# Designing a nanobody against a J domain-containing protein

The target is a J domain-containing protein from Planctomycetota.

Target sequence: MTMKQDPYELLGIERTFEIDPDLLQKRYVALSAQHHPDKFVDPIEQMDAAEMSSSINTAFQSLKDDELRANVLLELMGGPTKEQDKSLPPTLLMEMMEVREEMEEAVEQKNNDVVQKLRQWAIEEREEYLGMLGQLFAKIGKDQVTEEQGKQIRLHLNSLRYIERMLEQTPEEV

Starting nanobody, numbered sequentially like the target: QVQLQESGGGLVQAGGSLRLSCAASGNSSSEYTAGWYRQAPGKEREFVAAITPSGRTYYADSVKGRFTISRDNAKNTVYLQMNSLKPEDTAVYYCASKSDLYWGQGTQVTVSS

A model of the two together, with the target as the first chain:
Amino acid sequence: MTMKQDPYELLGIERTFEIDPDLLQKRYVALSAQHHPDKFVDPIEQMDAAEMSSSINTAFQSLKDDELRANVLLELMGGPTKEQDKSLPPTLLMEMMEVREEMEEAVEQKNNDVVQKLRQWAIEEREEYLGMLGQLFAKIGKDQVTEEQGKQIRLHLNSLRYIERMLEQTPEEV
Amino acid sequence: QVQLQESGGGLVQAGGSLRLSCAASGNSSSEYTAGWYRQAPGKEREFVAAITPSGRTYYADSVKGRFTISRDNAKNTVYLQMNSLKPEDTAVYYCASKSDLYWGQGTQVTVSS
Repeated sequence: MTMKQDPYELLGIERTFEIDPDLLQKRYVALSAQHHPDKFVDPIEQMDAAEMSSSINTAFQSLKDDELRANVLLELMGGPTKEQDKSLPPTLLMEMMEVREEMEEAVEQKNNDVVQKLRQWAIEEREEYLGMLGQLFAKIGKDQVTEEQGKQIRLHLNSLRYIERMLEQTPEEV
Repeated sequence: QVQLQESGGGLVQAGGSLRLSCAASGNSSSEYTAGWYRQAPGKEREFVAAITPSGRTYYADSVKGRFTISRDNAKNTVYLQMNSLKPEDTAVYYCASKSDLYWGQGTQVTVSS
């Protein structure tokens, strides 16, 4: 999917990592209503409205999720994509190997207490990464990222993706 | 919030030894992997060694057999014993904790030929 338009610009919200979710929703609803195809009789106008509605929805989805929003923001600021920089901290990889081993054993033994403990650990890690991302973005403000800033943010995003994958691949209970 | 403080760096002759310490304070947990990295002038920061909560250790090939990482969980401190030091080991050494989210300020190690 190519992003041909800045979703912050399309939705008319400030280009920041921290956003007001109620404002995001309000802008989405208002713009969706304004460009609803049913408001038009002319077939060309209906097609234009449908295309705009699709763009509005895509923009909303990309900003609604914290991880997706951080990736979008980094790219807009001139930073590397996941495809351009796949770096992960070696210590995260080592730690995740041990966590995955413990989780696999807990699932096999149907030990729900350990499964919950490990999932809670991952949720807390996720919160830490999101907090660090927010601090980094706030420090940079509206500027383009330097090479070093872009690499640092990308490393945290890759790490966050790894944590989220663990949560997605494990049961919520056993 | 975690604060990490390295110590034990200095100037040493090639073939010598140094022991680095990394003391953690705040709400740091010994349940996370801790590690050492180094950065020589004009080079990228590189991995040196790590120790997991279970006590497994990992080393970069360039230091294997010469460096030993250890941890005293009661003191919330990680150590790097560096033996048979070479001039190419000259760098600022940084400790890191909690999946490299927290870093110390670094300690200089200089190995003279």

Every structure and binding outcome here is computed rather than measured.

## CDR1 and CDR3 around target E95

Q: What does Y32N/S99D do to affinity? Binder Y32 only grazes target E95, W121 and E125, while S99 rests on target L92 and hydrogen-bonds to E95.

A: Predicted affinity falls, so the starting design stays. The variant has no reliable pose to interpret. An aspartate beside target E95 may be repelled, but either substitution could be responsible.

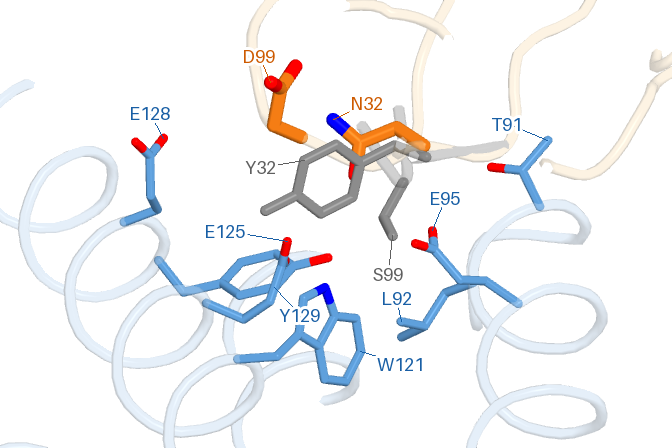
Y32N/S99D overlaid on the earlier pose near target L92, E95 and W121, with old side chains gray, new ones orange and target residues blue. These views use one predicted model apiece and draw its polar contacts as dashes; the text counts only contacts that most of the models share.

Q: Does S30R tend to help or harm binding? Binder S30 has no lasting contact with the target.

A: It is predicted to help, and is kept. R30 forms salt bridges with target E95 and E102 and lies against W121. Arginine probably supplies the reach and positive charge to use an acidic surface that serine misses.

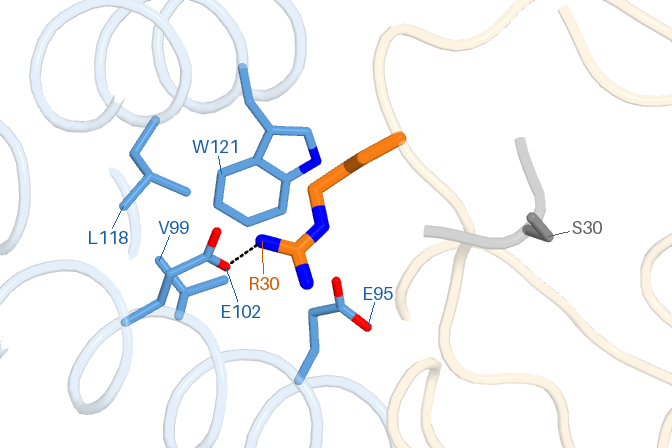
S30R near target E95, E102 and W121, with the old binder overlaid on the new pose.

## CDR2 along the target helix

Q: How does Y58K change recognition? Binder Y58 sits against target M94.

A: Modelled recognition worsens, and tyrosine stays. K58 still touches M94, but binder F47 loses that methionine and binder D100 loses target T91. A charged side chain may be a poor neighbour for this hydrophobic spot.

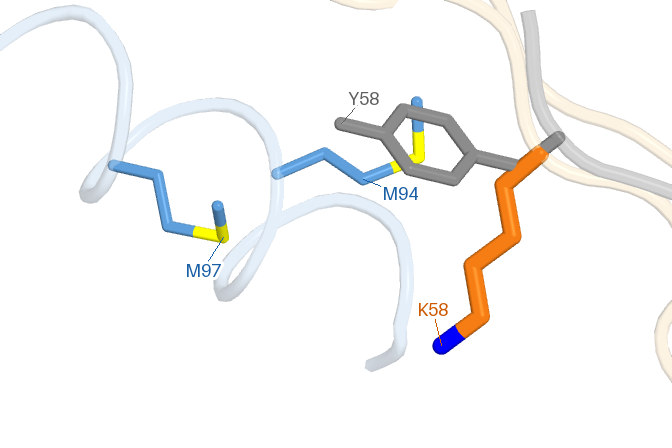
Y58K beside target M94 and M97.

Q: What is the effect of S54R on affinity? Binder S54 hydrogen-bonds to target E98.

A: Computed affinity rises, making this the best design so far. R54 leans on E98, hydrogen-bonds to it through the backbone, and forms salt bridges with target E101 and E105. Either the charge pairing or the altered hold on E98 could explain the gain.

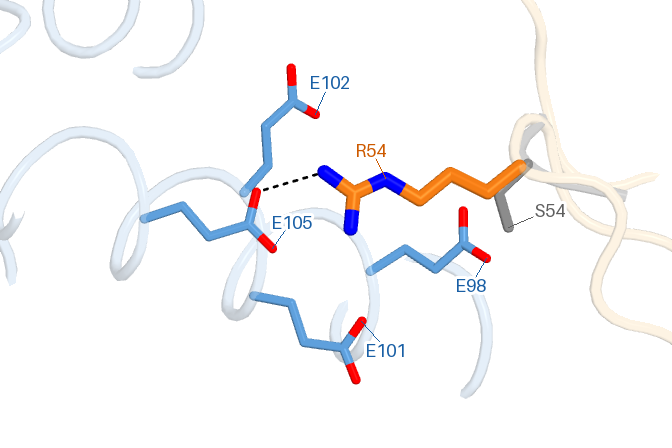
S54R among target E98, E101, E102 and E105.

## CDR1 and CDR3 between target T91 and E128

Q: Is Y32R/K98A likely to improve or spoil binding? Binder Y32 rests on target W121 and hydrogen-bonds to it and E125. Binder K98 forms salt bridges with target E125 and E128.

A: Predicted binding improves, and both substitutions carry forward. R32 touches W121 and pairs with target E95 and E125. A98 nestles against target T91 and E95, with backbone hydrogen bonds to T91 and L92. The binder's framework joins in, with Y37 meeting target T91 and E44 pairing with target K151. Alanine may let CDR3 sit closer while arginine takes over the charge pairing, though their contributions cannot be separated.

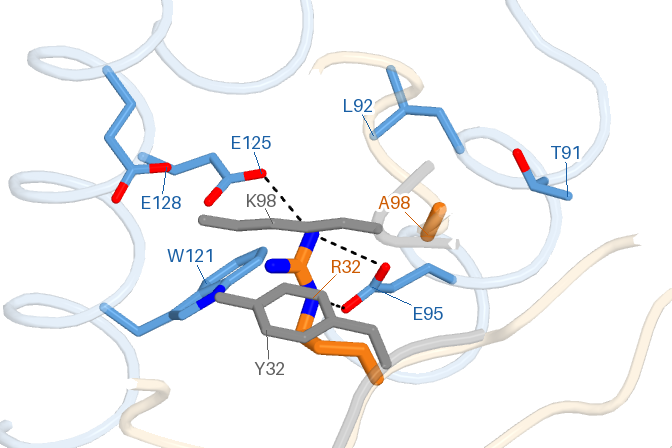
Y32R/K98A with target T91, L92, E95, W121, E125 and E128.

Q: How does T33I affect recognition? Binder T33 lies against target T91 and E95.

A: Recognition is predicted to suffer, so threonine remains. I33 finds no stable partner, binder R30 loses target E102 and W121, and binder R32 no longer packs against target E95. This site seems to suit a small polar residue better than a bulkier, greasy one.

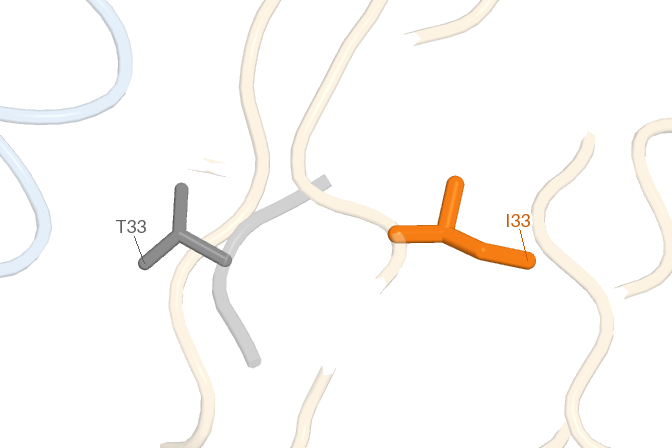
T33I, with the old binder overlaid on the new pose.

## CDR2 around target M94 and E98

Q: What does T52F/P53L do to affinity? Binder T52 packs against target E98 and hydrogen-bonds to it, while P53 merely brushes it.

A: Predicted affinity drops sharply, and the pair is discarded. The pose shifts, putting F52 against target M94 and E95 and L53 against target W121. Added bulk and the lost grip on E98 are plausible causes, but this round isolates neither substitution.

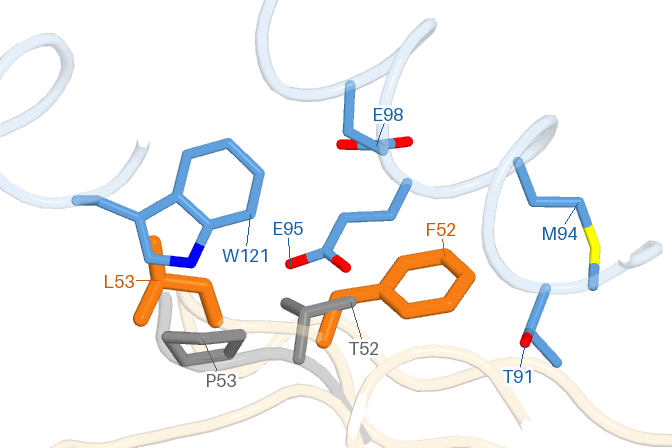
T52F/P53L near target M94, E95, E98 and W121, with the old binder overlaid on the new pose.

Q: Does Y58M help or hinder binding? The binder's tyrosine still rests on target M94.

A: It seems to do neither in the predictions, and Y58 stays. Methionine also contacts M94, suggesting that an uncharged, hydrophobic side chain can do this job without a ring.

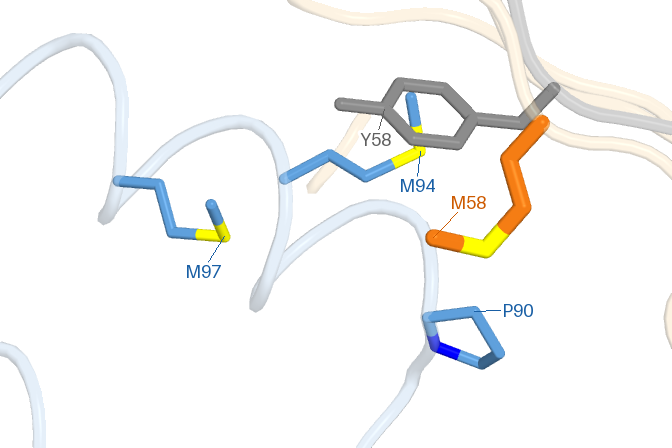
Y58M beside target P90, M94 and M97.

Q: How does T52S alter recognition? Binder T52 holds target E98 through both packing and a hydrogen bond.

A: Modelled recognition becomes far worse, so T52 is retained. Serine keeps the hydrogen bond but loses the packing. Binder R32 also loses target E95, and binder R30 moves from target E102 to E124 and E125. Threonine's extra methyl group may help seat the wider interface.

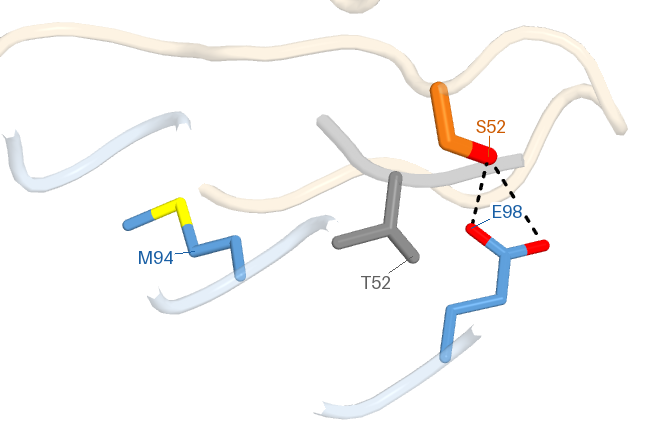
T52S beside target M94 and E98.

Q: What effect does R54A have on affinity? Binder R54 contacts target E98 and forms salt bridges with E101 and E105.

A: Computed affinity shows no clear change, and the best design so far keeps R54. Alanine gives up both salt bridges but preserves the backbone hydrogen bond to E98. The bridges may therefore add little, although new contacts from binder D100 to target Y129 and S159 could be compensating.

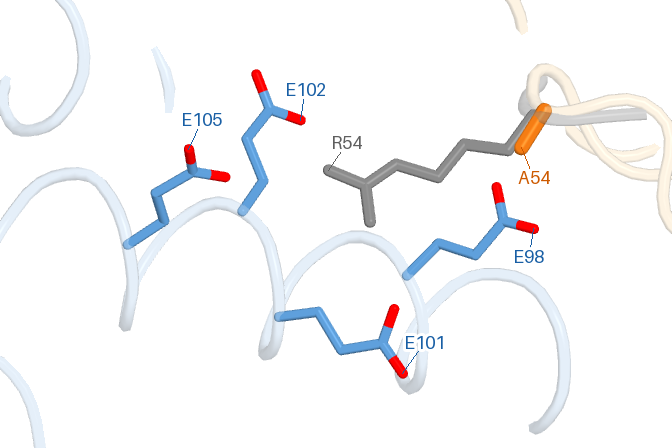
R54A among target E98, E101, E102 and E105.

## CDR1 beside target E102 and W121

Q: Does R30I tend to strengthen or weaken binding? Binder R30 pairs with target E102 and lies against W121.

A: It is predicted to weaken it, so arginine stays. Like the original serine, I30 makes no consistent contact. Hydrophobic bulk apparently cannot replace a long, positively charged side chain here.

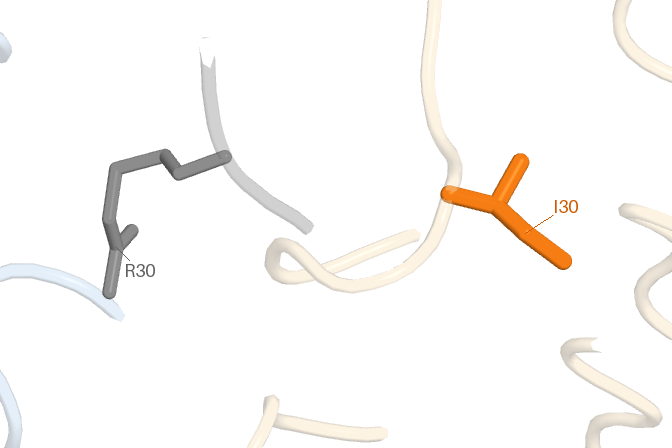
R30I, with the old binder overlaid on the new pose.

## CDR3 beside target P89

Q: How does D100L change recognition? Binder D100 rests against P89, in a target loop.

A: Predicted recognition improves, and leucine joins the best design so far. L100 touches the same proline. Binder T33 gains a hydrogen bond to target E95, although binder R30 and R32 lose some contacts. Removing a negative charge near a nonpolar residue, on a largely acidic target surface, may be the benefit.

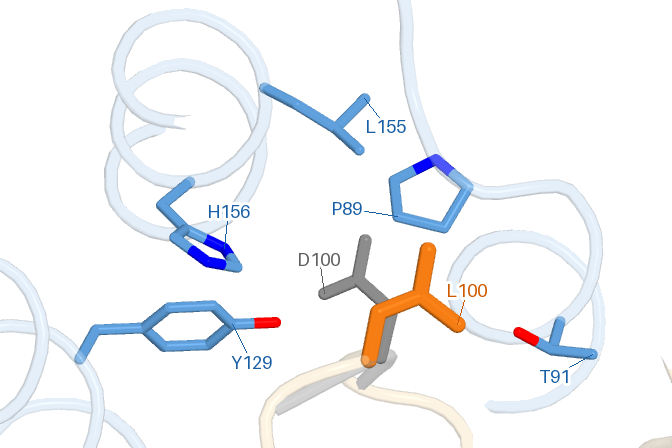
D100L with target P89, T91, Y129, L155 and H156.

## CDR2 from target M94 to E101

Q: What does P53L/R56I do to affinity? Binder P53 only skims target E95 and E98, while R56 forms salt bridges with target E98 and E101.

A: Expected affinity is about the same, and the pair is not adopted. L53 makes a backbone hydrogen bond to E98, which I56 hardly reaches. Binder R32 and R54 gain packing against target V99 and E102, respectively. The lost salt bridges may be dispensable or offset by these gains.

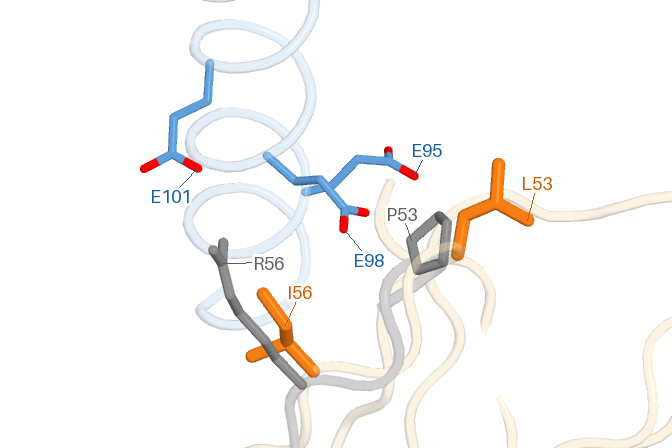
P53L/R56I near target E95, E98 and E101.

Q: Is Y58F likely to help or harm binding? Binder Y58 continues to lean on target M94.

A: Neither, by prediction, so tyrosine remains. F58 keeps the M94 contact, suggesting that the hydroxyl contributes little and hydrophobic packing is what counts.

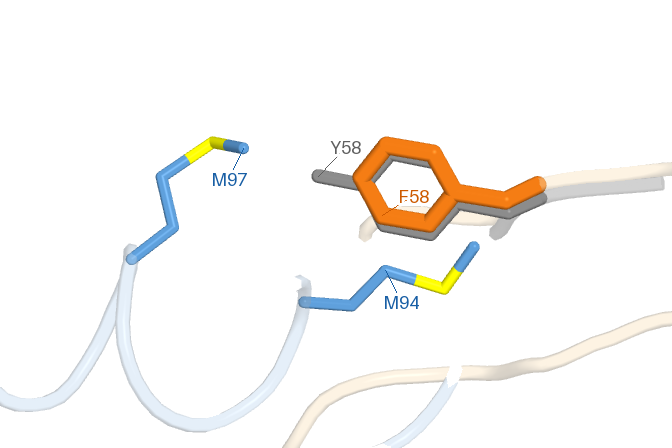
Y58F beside target M94 and M97.

## CDR3 near target P89 and Y129

Q: How does L100G affect recognition? Binder L100 sits against target P89.

A: Modelled recognition is essentially unchanged, and leucine stays. G100 loses P89 and only grazes target H156, while binder R30 regains target E102 and W121. Since glycine does about as well, the earlier gain probably owes more to removing aspartate than to adding leucine.

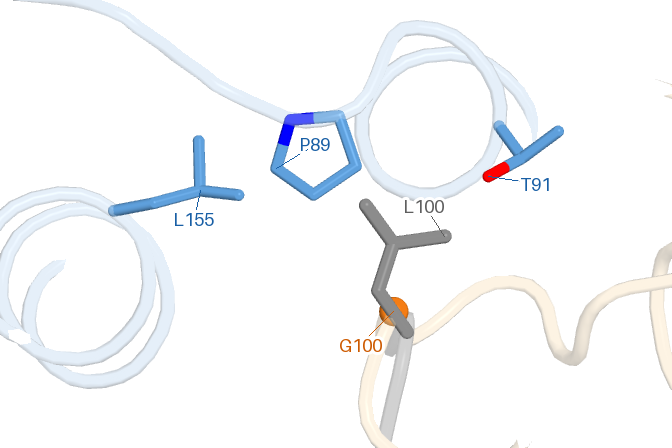
L100G near target P89, T91 and L155.

Q: What is the effect of S99M on affinity? Binder S99 rests on target Y129 and makes a backbone hydrogen bond to it.

A: Predicted affinity decreases, so serine is retained. M99 keeps both interactions and adds packing against target L92 and I163, while binder L101 loses target H156. The contacts do not clearly explain the decline, though methionine may crowd the loop.

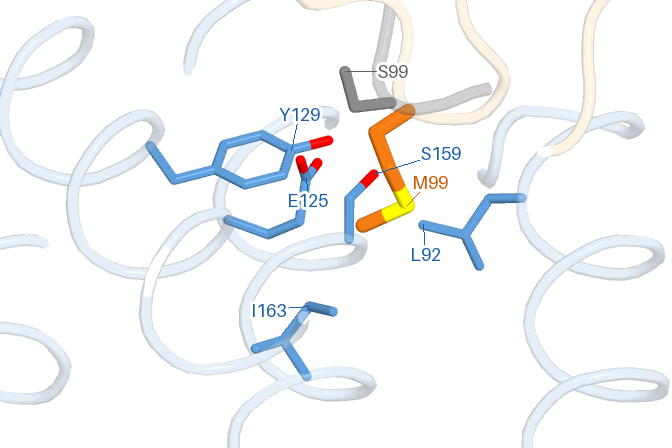
S99M among target L92, Y129 and I163.

## The whole interface

The best design overall carries S30R/Y32R/S54R/K98A/D100L. It is predicted to bind far better than the starting nanobody, with a confidently modelled interface.

Final sequence: QVQLQESGGGLVQAGGSLRLSCAASGNSSRERTAGWYRQAPGKEREFVAAITPRGRTYYADSVKGRFTISRDNAKNTVYLQMNSLKPEDTAVYYCASASLLYWGQGTQVTVSS

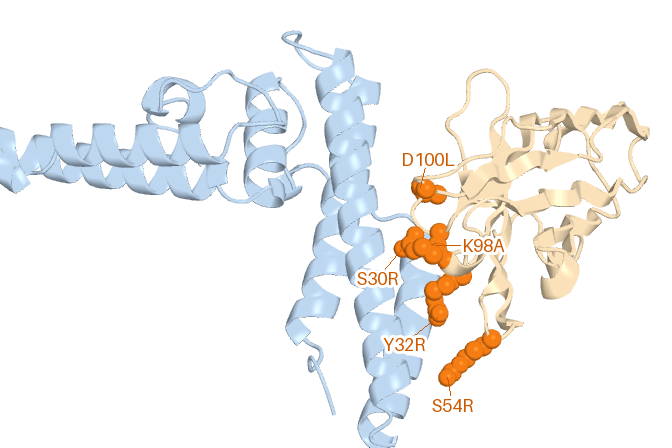
The final complex, with the target pale blue, the binder pale orange and side chains that differ from the start as orange spheres.

Against this glutamate-rich surface, the predictions favor long, positive side chains in the binder's CDR1. In the final model, R30 pairs with target E124 and E125, and R32 with target E95 and E102, though their partners vary between designs. R32 is supported only together with binder A98, which sits close against target T91 and L92.

They also favor small polar residues at binder positions 33, 52 and 99: threonine against target E95, threonine against target E98 and serine against target Y129. T52 is especially sensitive, as even serine brings a large predicted loss. Binder position 58 suits an uncharged, hydrophobic partner for target M94, whether tyrosine, phenylalanine or methionine. The salt bridges from binder positions 54 and 56 appear less essential.

In the binder, the predictions argue against aspartate at 100, lysine at 58, isoleucine at 30, and larger hydrophobic residues at 33, 99 and probably 52.